User: The target is Immunity protein 22 of a Burkholderiaceae polymorphic toxin system: MGHMHKDLKVSAWIGKFSGAHDLIHYVETGYDPSGNSTNQFWSEIGISWFDDDFREASILSSGNDTLADELQEFSYGETFADELFRRLTQMRQPGMDGLILLYDFDYPNVGGQRLRSRVAFVGTFDYRK

The starting design is a 63-residue minibinder: QPINFVEIAEEIEREDRSEEEKREILAEVAARAEAAGSENLLFRVERLRRRVERVLRERRARA

Here is the predicted structure of the unmutated complex.
Amino acid sequence: MGHMHKDLKVSAWIGKFSGAHDLIHYVETGYDPSGNSTNQFWSEIGISWFDDDFREASILSSGNDTLADELQEFSYGETFADELFRRLTQMRQPGMDGLILLYDFDYPNVGGQRLRSRVAFVGTFDYRK
Amino acid sequence: QPINFVEIAEEIEREDRSEEEKREILAEVAARAEAAGSENLLFRVERLRRRVERVLRERRARA
């Protein structure tokens, strides 16, 4: 029951990754030599935990030719894909192919920004069930 | 047809879904993932399977 939880909000980030393995390594929980859990994505966006069944991450095709169709394939994607598409076409730089979504999560951009992060915050969007 | 994994995770968490209903939901999504032949989808299904097991274990502990 975190204060950032918010029903019907999905928050999105985009970044450069060398492929699916690199993206998966970035978002999945690992363990350091002392046995403490680590998660590079959580650390960089300033959160301590998130339920990975409500996180989606995928490498998008380069460019925007199939982007609209790709965004609709995420959970409930048909309900927020258009607005996410508009934001991505405004800010996406070449090579920003790794998309990360956190569902039911309203990211407080002011409080969560890190100076050095592999991802840029795209926005928080309404979605519908 | 896309698989809505977030909706499935929510269905698995519902208290008013029986054990049988939760296992049916998992079986259906597993069949769709296997039919698609996608390693990524099968990985997502395995996480959902673990979620079903946890939810049912917790329910049994409360009973």

Where does it sit?

Reply: The binder's opening loop and helix 1 lie against target F54, E73, S75, Y76 and Y103. Arginines on helix 3 face the target's acidic D51, D52, D53 and E56. Every structure and effect here comes from a computed assessment of the interface, not from measurement.

User: Binder loop residue P2 rests against target E73, and N4 hydrogen-bonds to target S75 and touches Y76. Would P2S with N4F be expected to raise or lower binding?

Reply: Lower it, most likely by a lot. S2 only grazes target E73. F4 lies against target E73, F74 and S75, but the hydrogen bond is gone, as is one from binder F5's backbone to S75. A small polar side chain may be what positions this loop.

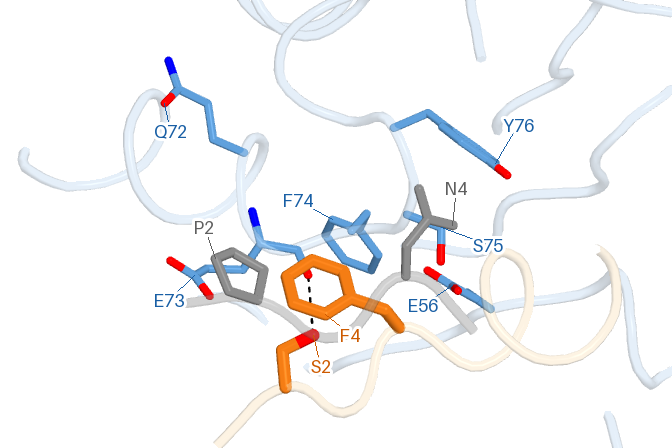
P2S and N4F near target E73, F74 and S75, with old side chains gray, new ones orange and target residues blue. Only one of the repeated predictions is pictured each time, with dashes for its possible hydrogen bonds; a bond that most other predictions lack is treated as absent in the text.

User: On helix 3, R47 bonds to target D52's backbone and pairs with D53, which binder L48 just brushes. Does binding rise after R47A and L48V?

Reply: No, it is predicted to fall sharply. A47 scarcely reaches target D53, and V48 makes no lasting contact. Losing the polar contacts at 47 is a plausible cause.

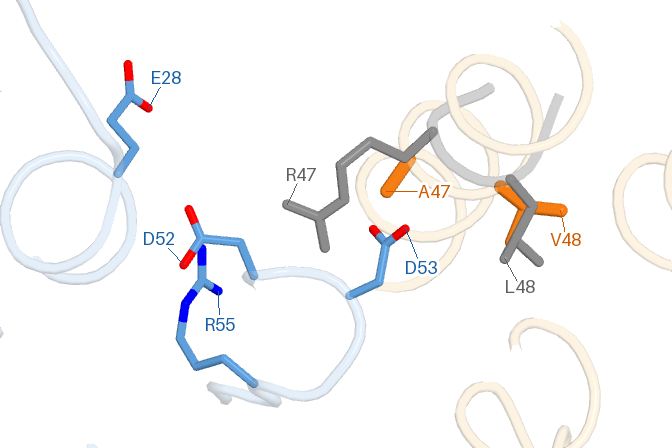
R47A and L48V near target D52, D53 and R55.

User: E10 on helix 1 touches target F54 and pairs with K129, close to acidic D104. R51 on helix 3 pairs with target D51 and D53. With E10K and R51Y, does the binder hold on any differently?

Reply: Yes, its predicted hold is far weaker. No reliable pose emerges, so contacts cannot explain the result, though tyrosine lacks the charge for R51's salt bridges.

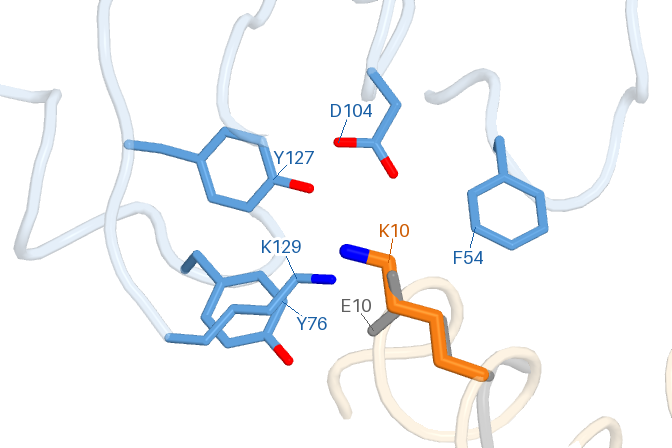
E10K laid onto the parent's pose, near target F54, D104 and K129.

User: Binder P2 touches target E73, while V6 on helix 1 nestles among target F54, S75, Y76 and Y103. What happens with P2K and V6I?

Reply: Predicted binding improves, and this design becomes the parent. K2 bonds to the backbone of target Q72 and F74 and forms a salt bridge with E78. I6 keeps valine's contacts and adds target E56. Lysine probably suits the acidic surroundings while isoleucine fills the aromatic patch more fully, but their contributions cannot be separated.

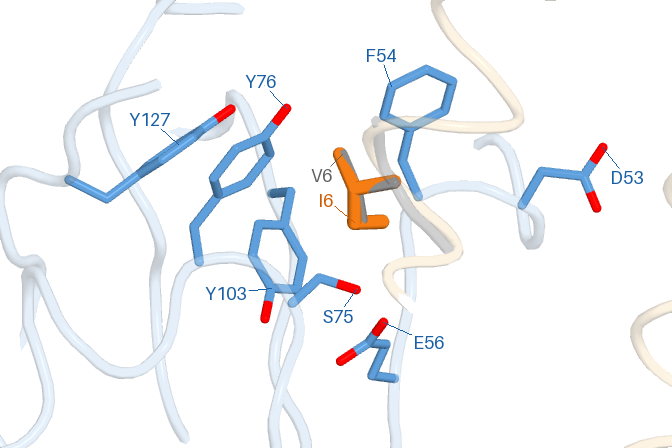
V6I among target F54, E56, S75, Y76 and Y103.

User: Binder E10 still meets target F54 and K129, and R47 pairs with target D52 and D53. Is the E10R, R47M version a better binder than the parent?

Reply: No, it is modelled as a much poorer one. The binder shifts, R10 only skims target D53 and F54, and M47 settles against target I24 and A57. Giving up both the F54 packing and the polar contacts at 47 may be responsible.

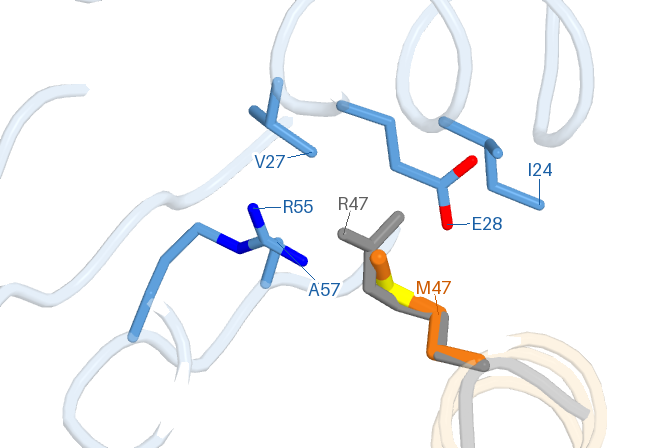
R47M near target I24 and A57, with the parent laid onto the new pose.

User: Binder K2 engages target Q72, E73, F74 and E78, and N4 bonds to target S75. Should K2P with N4R raise or lower binding?

Reply: Lower it greatly, the prediction says. In a shifted pose, P2 touches target S58, E73 and F74, and R4 bonds to the backbone of target Q72 and E73. These apparently cannot replace lysine's polar contacts and binder F5's lost bond to target S75.

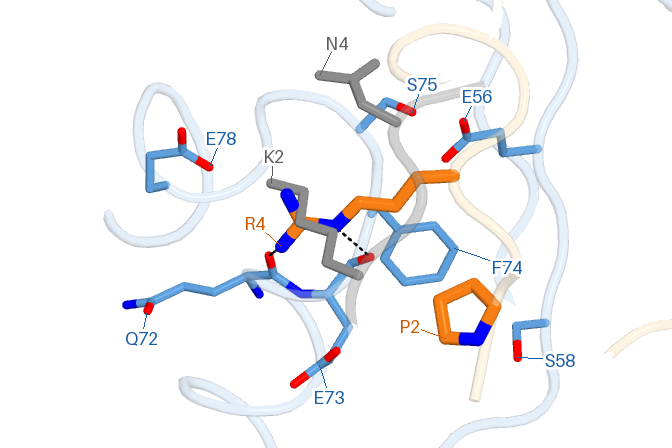
K2P and N4R near target Q72, E73, F74 and S75.

User: N40 on helix 3 hardly reaches target I24, while R47 pairs with target D52 and D53. Does binding rise after N40M and R47Q?

Reply: Yes, predicted binding rises, making this the new parent. M40 lies against target A20, L23, I24 and A57, and binder E39 and F43 also gain contact with that patch. Q47 hydrogen-bonds to target R55. Covering the hydrophobic patch probably helps, and in this pairing position 47 can do without a charge.

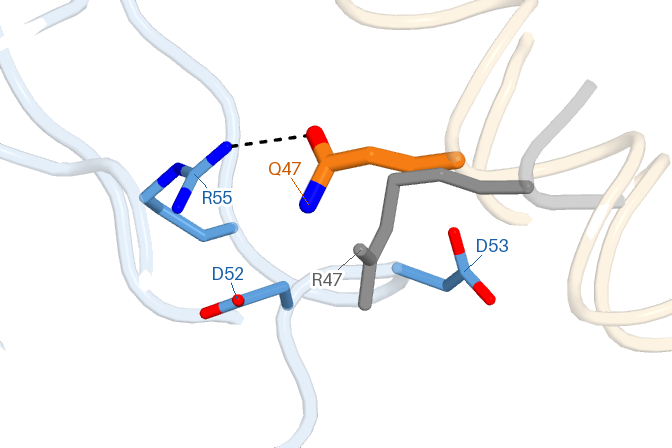
R47Q near target D52, D53 and R55.

User: A9 on helix 1 touches target F54, and V29 on helix 2 has no lasting target contact. Do A9V and V29Y change the binder's hold?

Reply: Yes, it is expected to loosen considerably. V9 touches target D53 and F54, Y29 stays off the target, and binder E10 loses its F54 contact. The bulky tyrosine might disturb the binder's own fold, but the contacts give no clear explanation.

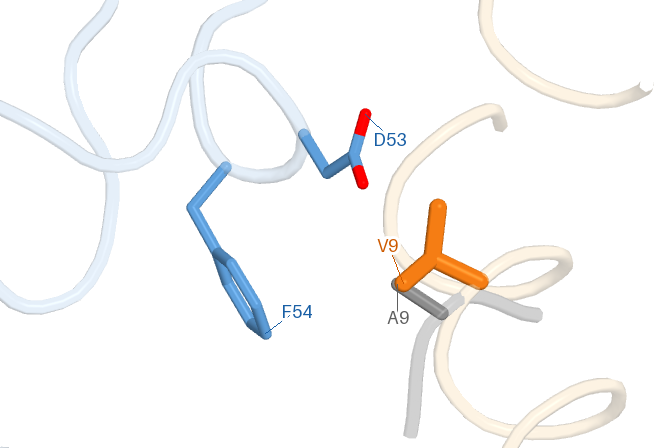
A9V beside target D53 and F54.

User: On helix 3, R44 pairs with target D53 and bonds to the backbone of D53 and R55, while binder R54 has no steady partner. What happens with R44I and R54Q?

Reply: Computed binding gets far weaker, with no dependable pose. R44I is the likelier cause, since isoleucine's side chain can form neither salt bridges nor hydrogen bonds.

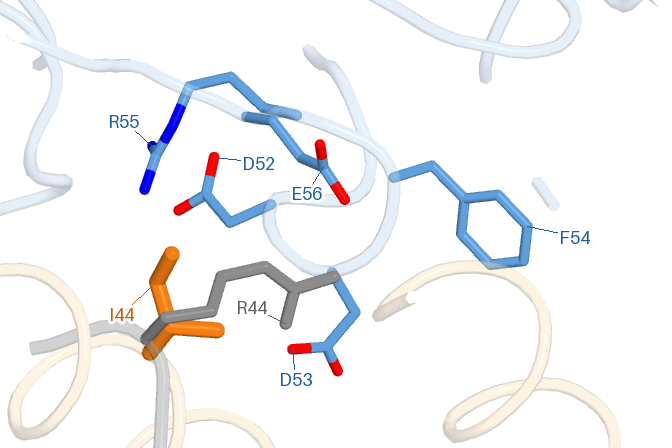
R44I laid onto the parent's pose, near target D53, R55 and E56.

User: Binder E10 meets target F54 and K129, and E39 on helix 3 rests on target A20, H21 and I24. Does the E10D, E39S version bind better than the parent?

Reply: No, it is predicted to bind far worse. D10 keeps the salt bridge to target K129 but loses F54, and S39 only grazes target A20 and I24. Both side chains seem too short to preserve the packing.

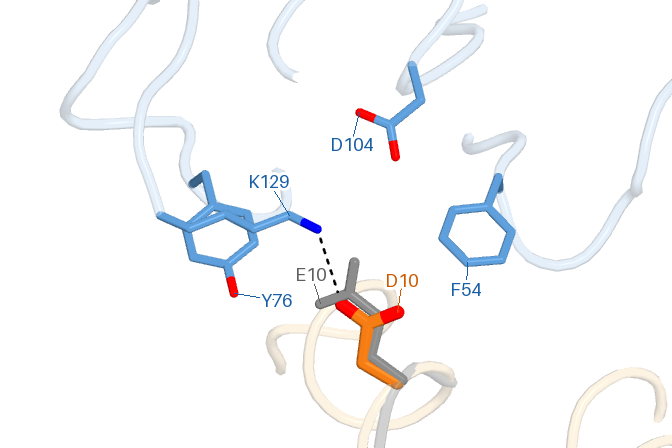
E10D near target F54, D104 and K129.

User: Binder A9 touches target F54, while E13, also on helix 1, makes no stable contact. Would A9V with E13R raise or lower binding?

Reply: Neither; predicted binding is about the same, so the parent stays. V9 touches target D53 and F54, and R13 forms salt bridges with target D51 and D53. Either both substitutions matter little here, or arginine offsets a cost of valine.

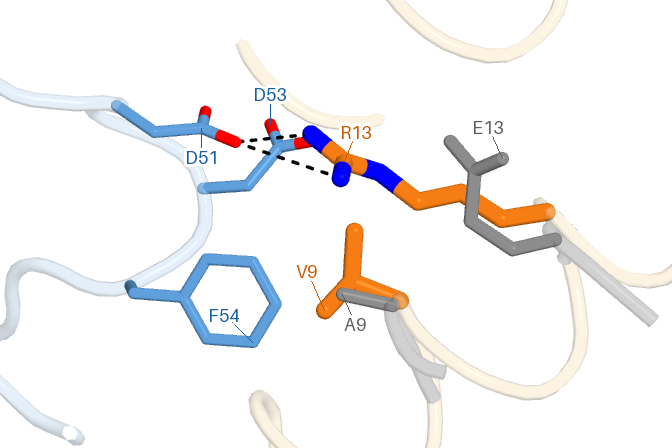
A9V and E13R near target D51, D53 and F54.

User: Binder K2 bonds to target Q72, F74 and E78, and R51 pairs with target D51 and D53. Does binding rise after K2R and R51D?

Reply: No, it falls steeply in the prediction. R2 keeps the bond to target Q72 but loses F74 and E78. The binder's new aspartate sits beside target D53, probably turning attraction into repulsion. Either change could hurt.

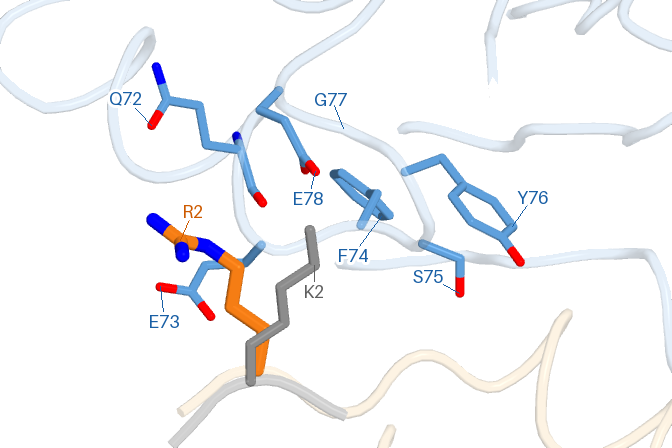
K2R near target Q72, E73, F74 and E78.

User: Binder E10 touches target F54 and pairs with K129 near D104, while E13 has no steady partner. With E10L and E13R, does the binder hold on differently?

Reply: Yes, it is predicted to hold on better, and this becomes the parent. The pose shifts, L10 rests on target F54, R13 pairs with target D51 and D53, and binder E7 bonds to target Y76. Leucine plausibly keeps the packing while removing repulsion from target D104. E13R brings no net gain alongside A9V, so L10 or the combination may be what counts.

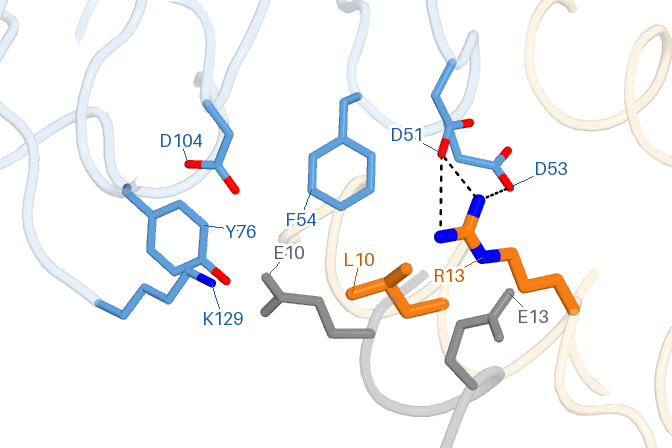
E10L and E13R near target D51, D53, F54 and D104.

User: Binder R13 pairs with target D51 and D53, and M40 now lies against target S58, E70 and F74. What happens with R13K and M40Y?

Reply: Modelled binding gets much weaker. K13 pairs only with target D51, and Y40 moves to target E56 and A57. As the binder shifts, its I6 and E7 lose their hydrogen bonds to target S75 and Y76. Lysine may span two aspartates less well, and a rigid ring may fit worse than flexible methionine.

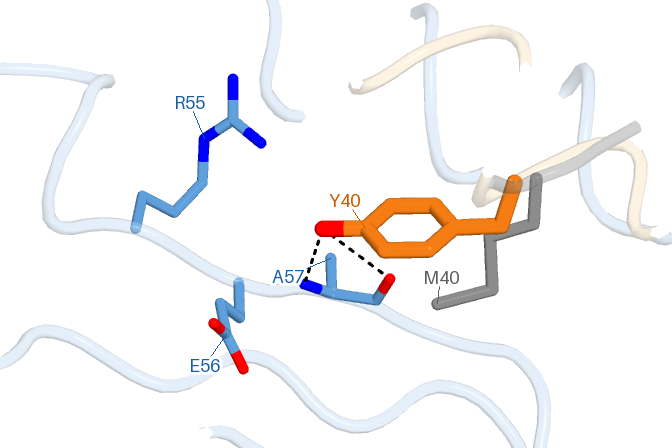
M40Y near target R55, E56 and A57, with the parent laid onto the new pose.

User: Binder K2 bonds to target Q72, F74 and E78, while R51 touches target D52 and pairs with D53. Is the K2M, R51H version the better binder?

Reply: No, it is predicted to be far poorer. M2 merely rests against target Q72 and E73, and H51 hydrogen-bonds to target D53. Each substitution gives up a salt bridge, which is probably costly on so acidic a surface.

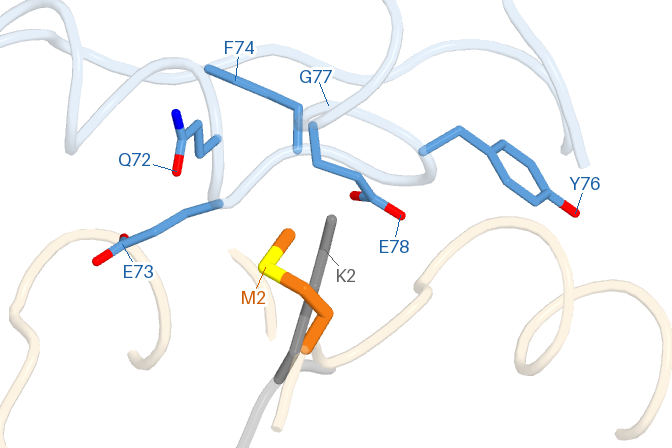
K2M near target Q72, E73 and E78.

User: F43 on helix 3 covers target A20, L23, I24 and S58, and binder K2 has those same bonds. Would K2P with F43L raise or lower binding?

Reply: It is expected to lower it substantially. P2 has no lasting target contact, and L43 keeps three of its neighbors but loses target L23. Losing lysine's bonds may matter more, though F43L is not tested alone.

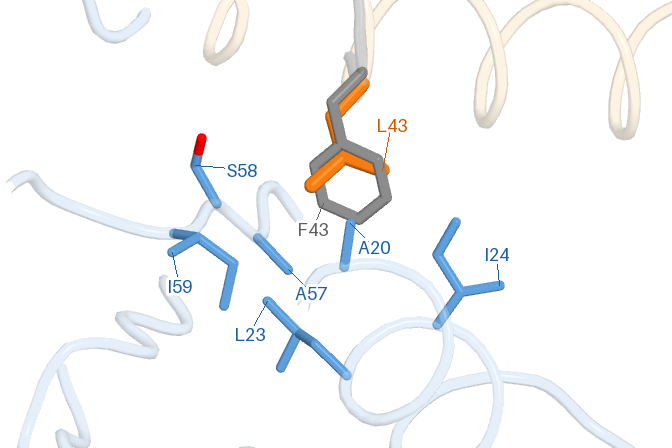
F43L near target A20, L23, I24 and S58.

User: Which design is best overall?

Reply: The one carrying P2K, V6I, E10L, E13R, N40M and R47Q. Its interface is confidently modelled, and its predicted binding is far better than the starting design's.

Its sequence is: QKINFIEIALEIRREDRSEEEKREILAEVAARAEAAGSEMLLFRVEQLRRRVERVLRERRARA

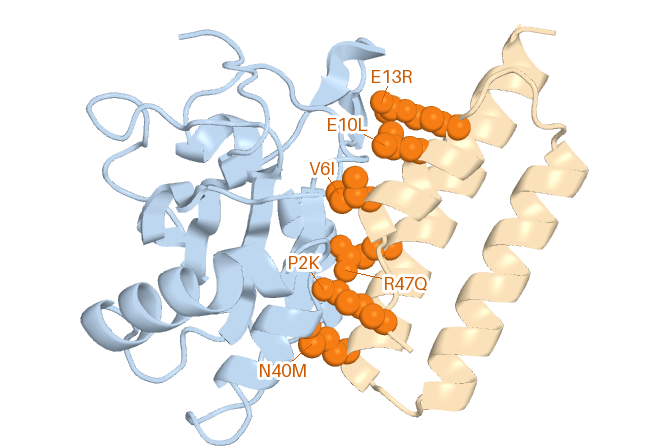
The whole final complex, with the target pale blue, the binder pale orange and side chains that differ from the start as orange spheres.

User: What does this target want from a binder?

Reply: The predictions favor a binder loop anchored by hydrogen bonds, with lysine at 2 reaching target Q72, F74 and E78, and asparagine at 4 meeting target S75. They favor aliphatic side chains at 6 and 10 against target F54, methionine at 40 near target F74, and phenylalanine at 43 over target A20, L23 and I24. Arginines at 13, 44 and 51 complement target D51, D53 and E56, while glutamine at 47 bonds to target A57's backbone.

They disfavor replacing binder K2 or N4, removing the charge at 44 or 51, and placing a nonpolar residue at 47, a basic or shorter acidic one at 10, or tyrosine at 29 or 40. Because the substitutions all come in pairs, each single-position preference remains an inference.